# Fitting a nanobody to an acidic, partly greasy surface

How does a binder cover hydrophobic side chains when charged ones lie all around them? Burying a nonpolar surface is favorable, but taking water away from a carboxylate is costly unless a hydrogen bond or an opposite charge replaces it. The target here, a barstar (barnase inhibitor) domain-containing protein from Alphaproteobacteria, poses this problem: its site mixes aspartates and glutamates with tryptophan, leucine and isoleucine on helices flanked by loops.

Target sequence: MRTIHIDCTGVTSPGAFWQRYLDAIAPAQTESFGRNLDAFWDAVEAGGPGWPGEARLVFTHSDALRPLQCEDGTSFLDALRRIADEATATRIELT

Starting nanobody (VHH): QLQLVESGGGLVQAGGSMRLSCAASGSSKLPAVGWHRQAPGKQRELVAAIALFKIDYDDSVKGRFTISRDNTKNTVYLQMNSLKVEDTAVYYCARIVDYSSGLEFYWGQGTQVTVSS

The two are predicted to dock like this:
Amino acid sequence: MRTIHIDCTGVTSPGAFWQRYLDAIAPAQTESFGRNLDAFWDAVEAGGPGWPGEARLVFTHSDALRPLQCEDGTSFLDALRRIADEATATRIELT
Amino acid sequence: QLQLVESGGGLVQAGGSMRLSCAASGSSKLPAVGWHRQAPGKQRELVAAIALFKIDYDDSVKGRFTISRDNTKNTVYLQMNSLKVEDTAVYYCARIVDYSSGLEFYWGQGTQVTVSS
């Protein structure tokens, strides 16, 4: 099982975050991934589009995500942390 | 792959209650799950959906139906109270996947709910 590192330094939008994630997990572009937290949850827990493979995910400098908001105004980082805490099929760490 | 199987349907009198279950196979937690229903001669319609961050209901069941999740059993429930004859349908659970092109649904086999007057 490999470890995939995603450096969050300089990420200023959820869109930029998802592009950085996709660049880290696949060498080729994946058009079907929904690029949102619900899609990410399905990918890491159920193997849907955007699945990272048999891997551990480590998001580094994740405090850079603190200003990001979801569409409903809630914290993007808090939602990502919840996914990391709830996931059982993929190990996810925020550092 | 994650598979969903419905249970709990049957016959109930109007005004009664019934609980449907949607079980997931394996050790994976349930991602996003919806209950839909299809009455004879009608199209399948969304009833309720639950995801990690939110719960949605169709207006016709709001206040009467409750969707919930038990992650320790990999099971999603639909508690149906104050049942009406118009709630008679085959109820399907579905895995909901949010693609870039839109939502797609992966259906279970369905369970019949019949509400008698």

Every structure and outcome below comes from a structure prediction model, and no binding was measured. Numbering runs sequentially along each chain and follows no antibody scheme. Each step edits the working design, the best binder so far, and its edits are dropped unless described as kept.

## 1. Lys29→Tyr/Val97→Leu

Lys29→Tyr/Val97→Leu is predicted to destabilize the complex greatly. In the binder's first loop, CDR1, Lys29 lies against target Trp41, Glu45 and Thr88 and forms a salt bridge with Glu86. Val97, in CDR3, rests on target Asp42 and Pro49. The variant has no reliable placement, so losing the positive charge is only one possible cause.

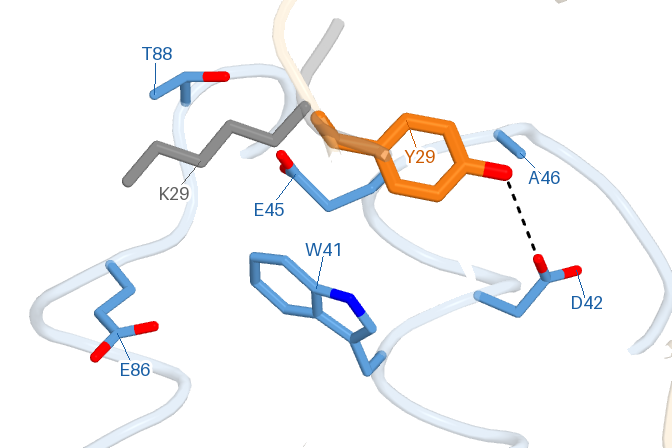
Lys29→Tyr, with the old side chain gray, the new one orange, and target residues including Trp41, Glu45 and Glu86 blue. In every panel, a dashed line is a polar contact in that particular model; the text follows the consensus of the predictions, so the two can differ.

## 2. Phe53→Arg/Arg95→Met

With Phe53→Arg/Arg95→Met, predicted binding is much weaker. Phe53, in CDR2, covers target Ala79, Arg82 and Ile83, while Arg95, in CDR3, pairs with target Asp42. The model cannot dock the variant with confidence. A new positive charge beside target Arg82 could be responsible, as could the missing salt bridge.

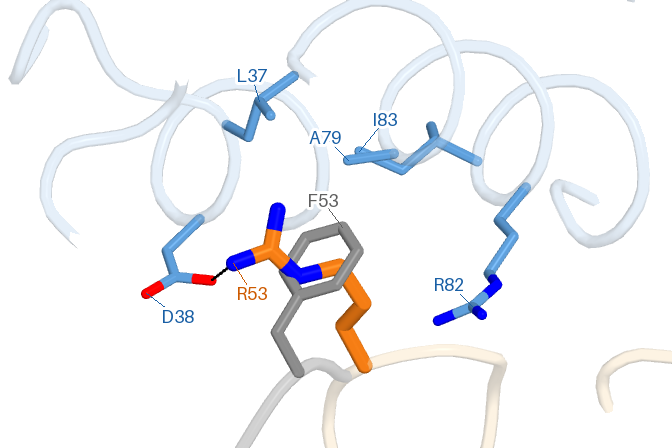
Phe53→Arg beside target Ala79, Arg82 and Ile83.

## 3. Ser28→Asp/Leu52→Arg

Ser28→Asp/Leu52→Arg is expected to hurt. Binder Leu52 nestles among target Trp41, Arg82, Ile83 and Glu86. Arginine gains a salt bridge to Glu86 but gives up Arg82 and Ile83, suggesting that a charge pair does not repay the lost packing. Binder Ser28 only grazes the target, and aspartate there makes no lasting contact.

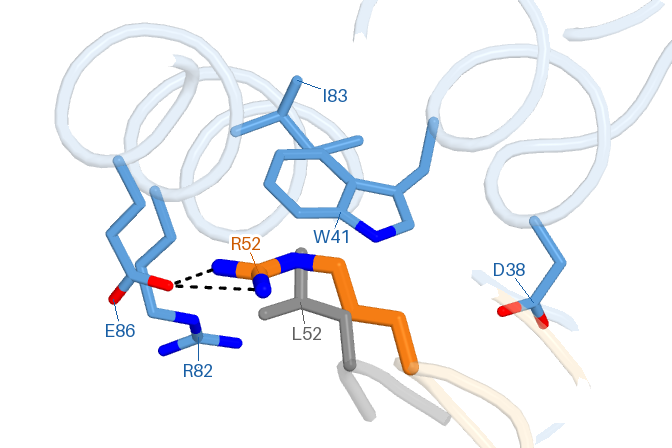
Leu52→Arg among target Trp41, Arg82, Ile83 and Glu86.

## 4. Leu30→Pro/Ser100→Tyr

The Leu30→Pro/Ser100→Tyr variant is inferior by the score. In CDR3, Tyr100 keeps serine's backbone hydrogen bond with target Ser32, loses a bond to target Glu31 and reaches target Arg35. Binder position 30 only brushes target Trp41 either way, but proline may constrain CDR1 awkwardly. Binder Phe53 also slips off target Arg82.

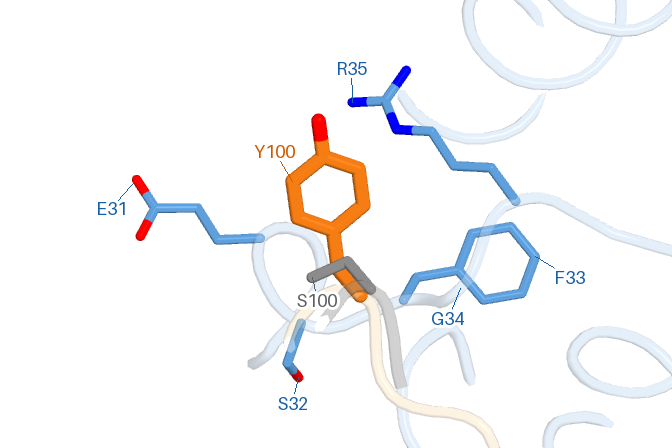
Ser100→Tyr along the target loop from Glu31 to Arg35.

## 5. Ala32→Asn/Ser100→Tyr

Ala32→Asn/Ser100→Tyr is predicted to stabilize the complex, and both edits enter the working design. Binder Ala32 has no steady partner, whereas asparagine hydrogen-bonds to the backbone of target Asp38. Tyr100 again lies against target Ser32 and Arg35, and aromatic rings generally suit arginine's flat, charged end. Since step 4 shares this tyrosine, the difference appears to come from adding Asn32, retaining Leu30, or both.

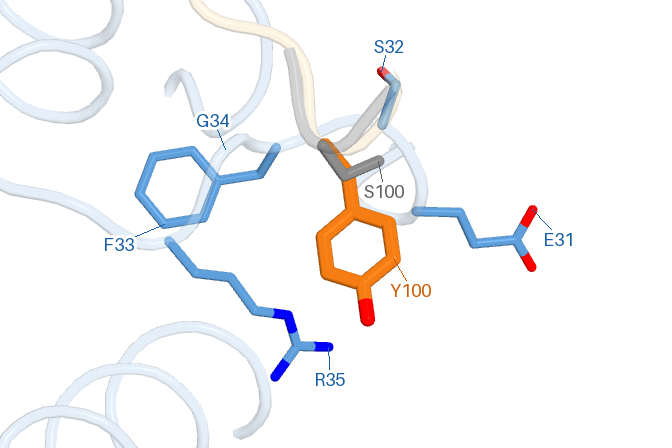
Ser100→Tyr near target Ser32 and Arg35.

## 6. Ala51→Gly/Phe53→Pro

Ala51→Gly/Phe53→Pro leaves predicted binding about the same, so the working design stands. Binder position 51 has only marginal contact before and after. Proline skims target Asp38, Ala79 and Arg82, giving up phenylalanine's packing against Ala79, Arg82 and Ile83. The ring may be dispensable, or a change in loop shape may offset its loss.

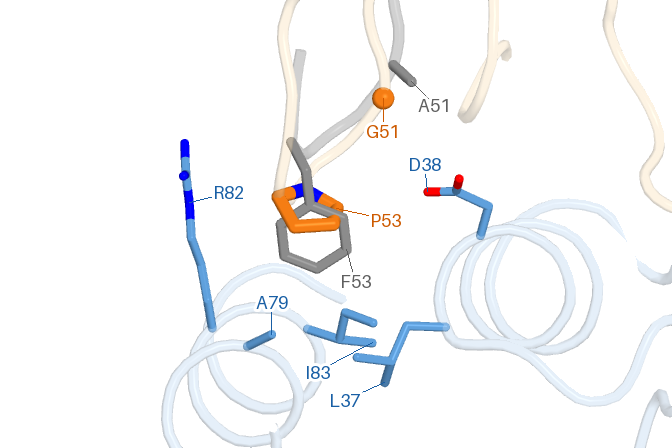
Phe53→Pro and Ala51→Gly with target Asp38, Ala79, Arg82 and Ile83.

## 7. Leu52→Glu/Asp98→Lys

Predicted binding is far weaker after Leu52→Glu/Asp98→Lys. Binder Asp98 hydrogen-bonds with target Gly34 and Asn36 and touches Ala39. The variant yields no trustworthy arrangement to compare. Glutamate in place of Leu52 would put a carboxylate near target Trp41 and Glu86, plausibly a poor fit, though the lysine may contribute too.

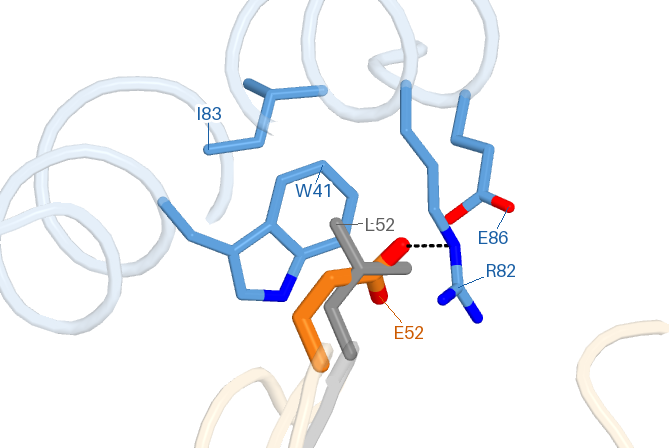
Leu52→Glu with target Trp41, Arg82, Ile83 and Glu86.

## 8. Asn32→Glu/Tyr100→Ser

Asn32→Glu/Tyr100→Ser is predicted to destabilize the complex. Glutamate loses asparagine's bond to the backbone of target Asp38, perhaps because a carboxylate cannot donate a hydrogen bond. Serine still holds target Ser32 but no longer reaches Arg35. Both side-chain contacts from step 5 vanish together, so their separate worth is unresolved.

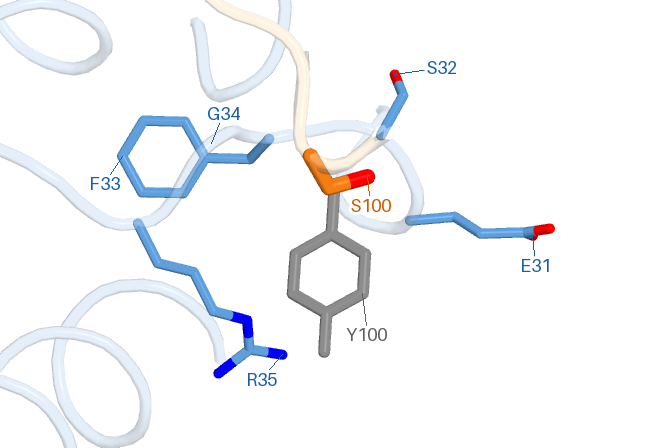
Tyr100→Ser beside target Ser32 and Arg35.

## 9. Asn32→Tyr/Asp98→Phe

Asn32→Tyr/Asp98→Phe is expected to hurt. Tyrosine finds no steady partner to replace target Asp38. Phenylalanine leans on target Asp38 and Ala39 but forfeits the hydrogen bonds to Gly34 and Asn36. This polar patch seems to reward hydrogen bonding more than aromatic bulk.

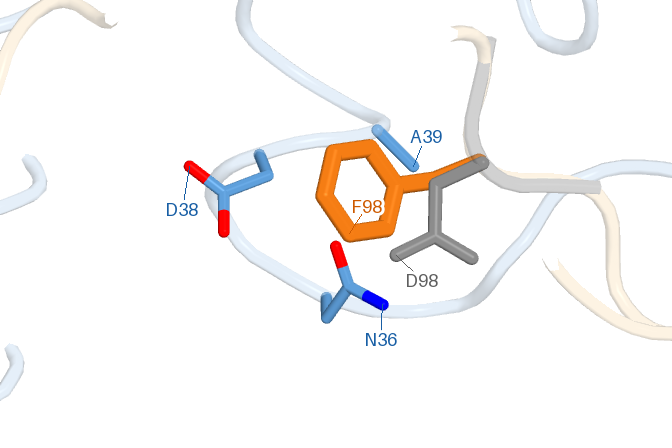
Asp98→Phe with target Asn36, Asp38 and Ala39.

## 10. Ala51→Gly/Lys54→Ser

With Ala51→Gly/Lys54→Ser, predicted binding is stronger, and both edits are kept. The old CDR2 residues graze target Asp38, and neither replacement makes a steady contact. Between them, binder Phe53 gains packing against target Leu37. Smaller neighbors may let the loop settle, but direct contacts at the edited positions do not explain the gain.

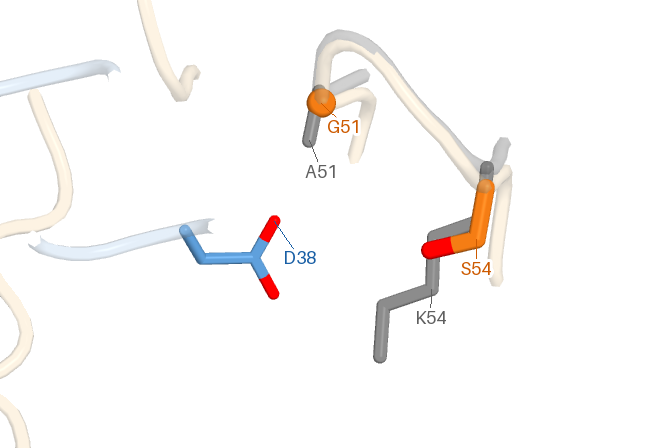
Ala51→Gly and Lys54→Ser near target Asp38.

## 11. Leu52→Phe/Val97→Arg

Leu52→Phe/Val97→Arg is far inferior by the score. Phenylalanine retains leucine's packing partners, while its backbone hydrogen bond moves from target Arg82 to Asp38. Arginine trades valine's contact with target Pro49 for a salt bridge to Asp42 and bonds to the backbone of Ala46 and Gly47. These attractive-looking contacts do not explain the result; crowding by larger side chains is one possibility.

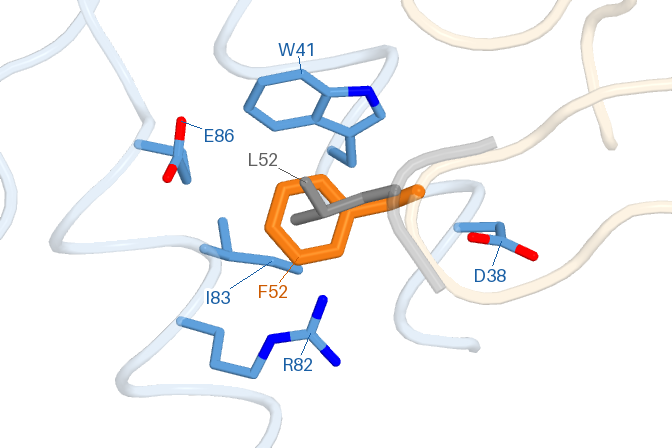
Leu52→Phe among target Asp38, Trp41, Arg82, Ile83 and Glu86.

## 12. Leu52→Arg/Arg95→Met

Leu52→Arg/Arg95→Met is predicted to destabilize the complex severely. It removes both the leucine that sits against target Trp41 and Ile83 and the charge that pairs with target Asp42. No dependable binding mode emerges. Each edit has already appeared in a poorer variant, and either could matter here.

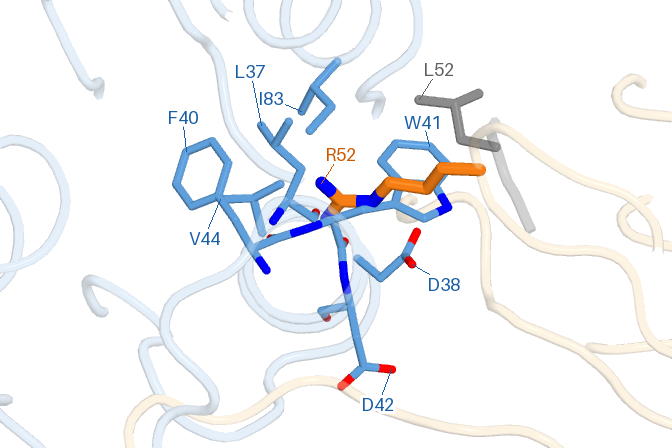
Leu52→Arg, with the variant laid onto the earlier design's pose, near target Leu37, Asp38, Trp41 and Ile83.

## 13. Phe53→Pro/Asp98→Glu

Phe53→Pro/Asp98→Glu is expected to help, and both edits carry forward. Proline keeps contact with target Leu37 and Ala79 while releasing Arg82 and Ile83. The backbone of binder Leu52 switches its hydrogen bond from target Arg82 to Asp38, and that of binder Ser54 also bonds to Asp38. Binder Lys29 gains a bond to target Thr88.

Glu98 retains target Asn36 and Ala39, but loses the Gly34 bond and sits close to the like charge of Asp38. Proline may shape CDR2 so that its backbone meets Asp38. It brings no net gain in step 6, however, so any benefit may depend on binder Ser54 or Glu98.

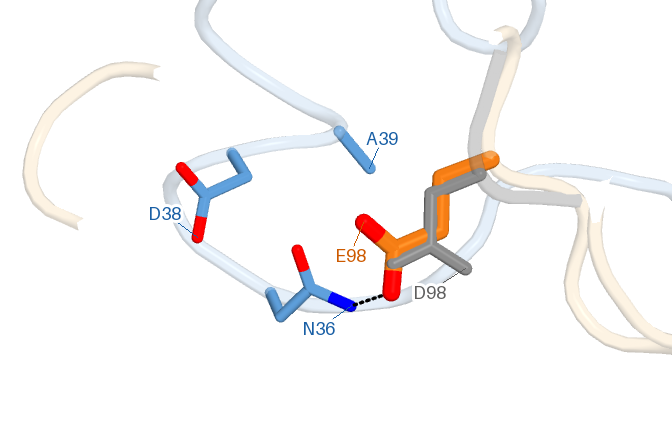
Asp98→Glu beside target Asn36, Asp38 and Ala39.

## 14. Lys29→Tyr/Leu52→Phe

After Lys29→Tyr/Leu52→Phe, predicted binding is much weaker. Tyrosine stays on target Glu45 and reaches Ala89 but loses the bond to Thr88. Phenylalanine keeps leucine's partners, yet binder Pro31 loses its hold on target Trp41 and Asp42. The added bulk may push CDR1 out of position.

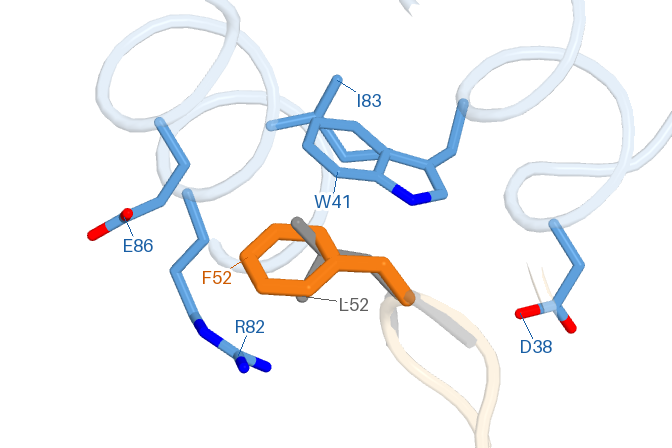
Leu52→Phe with target Trp41, Arg82, Ile83 and Glu86.

## 15. Leu52→Tyr/Ile96→Leu

Leu52→Tyr/Ile96→Leu is expected to hurt badly. Tyrosine meets the same target residues as leucine, and binder position 96 hardly reaches target Asp42 in either form. The contacts leave the drop unexplained, though steps 11 and 14 also suggest that a ring fits poorly at binder position 52.

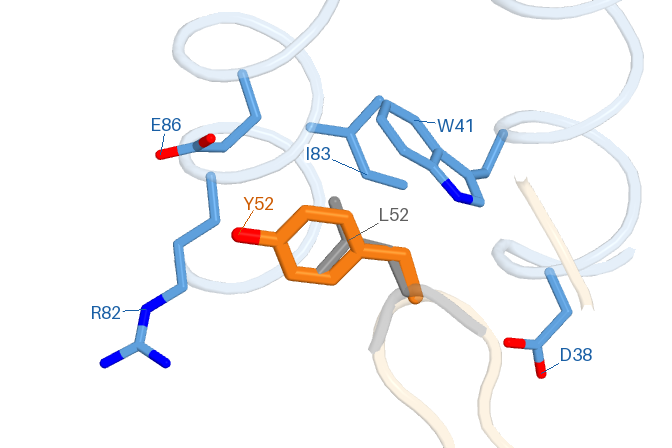
Leu52→Tyr among target Trp41, Arg82, Ile83 and Glu86.

## 16. Leu52→Tyr/Glu98→Leu

The Leu52→Tyr/Glu98→Leu variant is far inferior by the score. Tyrosine adds backbone bonding with target Asp38 but loses Arg82. Leucine at binder position 98 removes the like-charge encounter with target Asp38, along with the hydrogen bond to Asn36. Any relief from repulsion is apparently too small to offset the other changes.

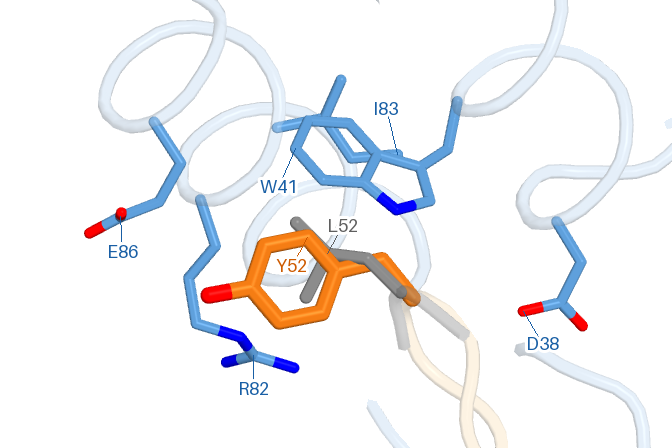
Leu52→Tyr beside target Asp38, Trp41, Arg82 and Ile83.

## 17. Leu52→His/Tyr100→His

Leu52→His/Tyr100→His is predicted to destabilize the complex. His52 preserves leucine's packing partners and adds hydrogen bonds with target Glu86 and the Asp38 backbone. His100 holds target Ser32 but loses Arg35. That loss, or the cost of burying a polar ring at binder position 52, may outweigh the new bonds.

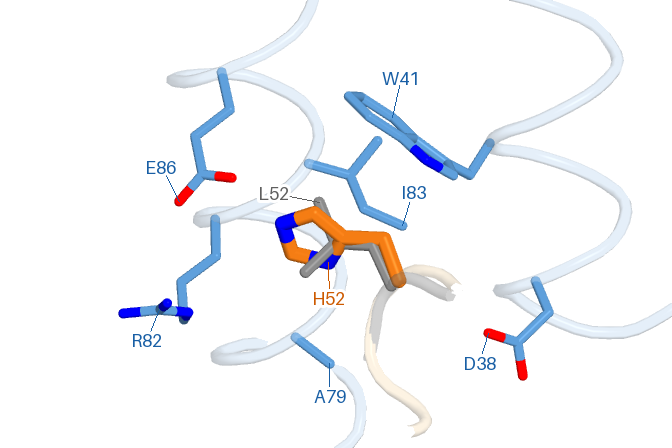
Leu52→His with target Asp38, Trp41, Ile83 and Glu86.

## 18. Pro53→Trp/Glu98→Phe

Predicted binding is weaker with Pro53→Trp/Glu98→Phe. Tryptophan covers target Leu37, Asp38 and Ile83, but binder Leu52 and Ser54 lose their hydrogen bonds to Asp38. Phenylalanine recovers a backbone bond with target Gly34 while losing the bond to Asn36. As in step 9, aromatic packing seems a poor exchange for polar contacts here.

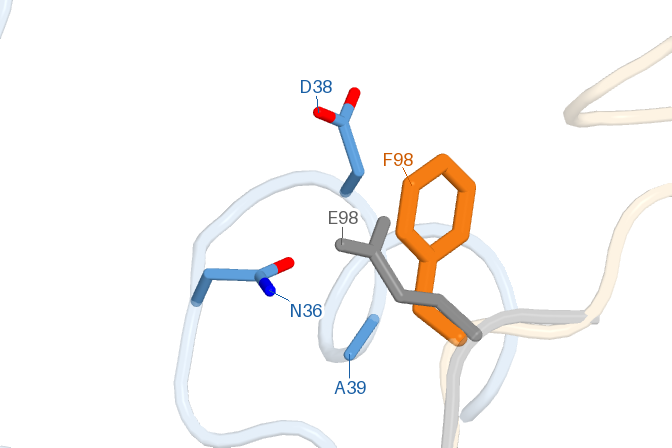
Glu98→Phe near target Asn36, Asp38 and Ala39.

## 19. Lys29→Arg/Arg95→Met

Lys29→Arg/Arg95→Met is expected to hurt greatly. Binder Lys29 contacts target Glu45 and Thr88, and binder Arg95 pairs with target Asp42; the variant cannot be placed reliably. Since the first edit preserves charge, the missing salt bridge is the likelier cause, consistent with steps 2 and 12.

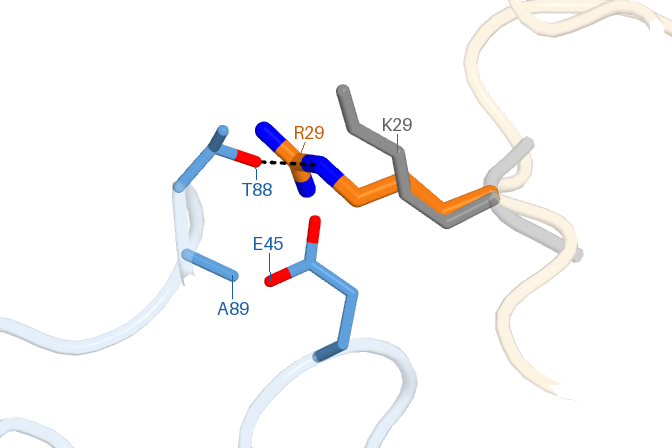
Lys29→Arg beside target Glu45, Thr88 and Ala89.

## What this target wants from a binder

The best design is the working design from step 13, far superior to the start by the score and with a confidently predicted interface. It carries Ala32→Asn/Ala51→Gly/Phe53→Pro/Lys54→Ser/Asp98→Glu/Ser100→Tyr.

Final sequence: QLQLVESGGGLVQAGGSMRLSCAASGSSKLPNVGWHRQAPGKQRELVAAIGLPSIDYDDSVKGRFTISRDNTKNTVYLQMNSLKVEDTAVYYCARIVEYYSGLEFYWGQGTQVTVSS

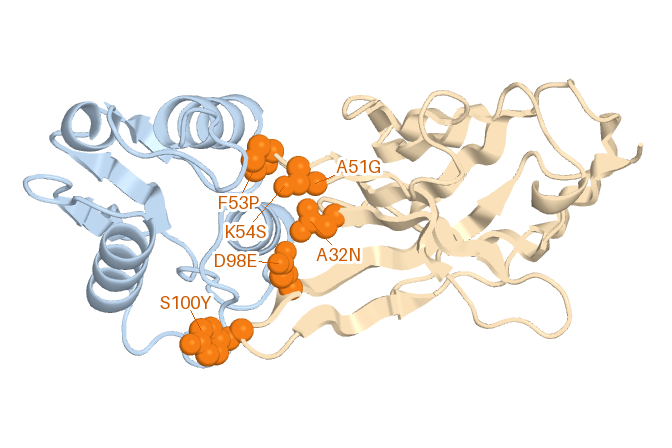
The whole final complex, with the target pale blue, the binder pale orange and side chains that differ from the start as orange spheres.

Because the edits come in pairs, preferences at single positions are inferences. The predictions most consistently favor two original binder residues: Leu52, a moderately sized aliphatic side chain against target Trp41 and Ile83, and Arg95, a positive partner for target Asp42. They also favor keeping binder Lys29 beside target Glu45 and Thr88, and a compact Val97 on target Pro49. Binder Pro31 and Tyr99 supply further packing, but alternatives are untested.

Around target Asp38, the predictions favor hydrogen bonds from binder Asn32 and from a CDR2 with small residues, Gly51, Pro53 and Ser54, surrounding its leucine. At the target's loop, they favor an aspartate or glutamate at binder position 98 that can bond to Asn36, and a tyrosine at binder position 100 that reaches Arg35.

They disfavor charged or aromatic residues at binder position 52, methionine in place of Arg95, and bulky replacements that cost hydrogen bonds around target Asn36 and Asp38. On this surface, an extra modelled contact is worth having only if it outweighs what the edit displaces.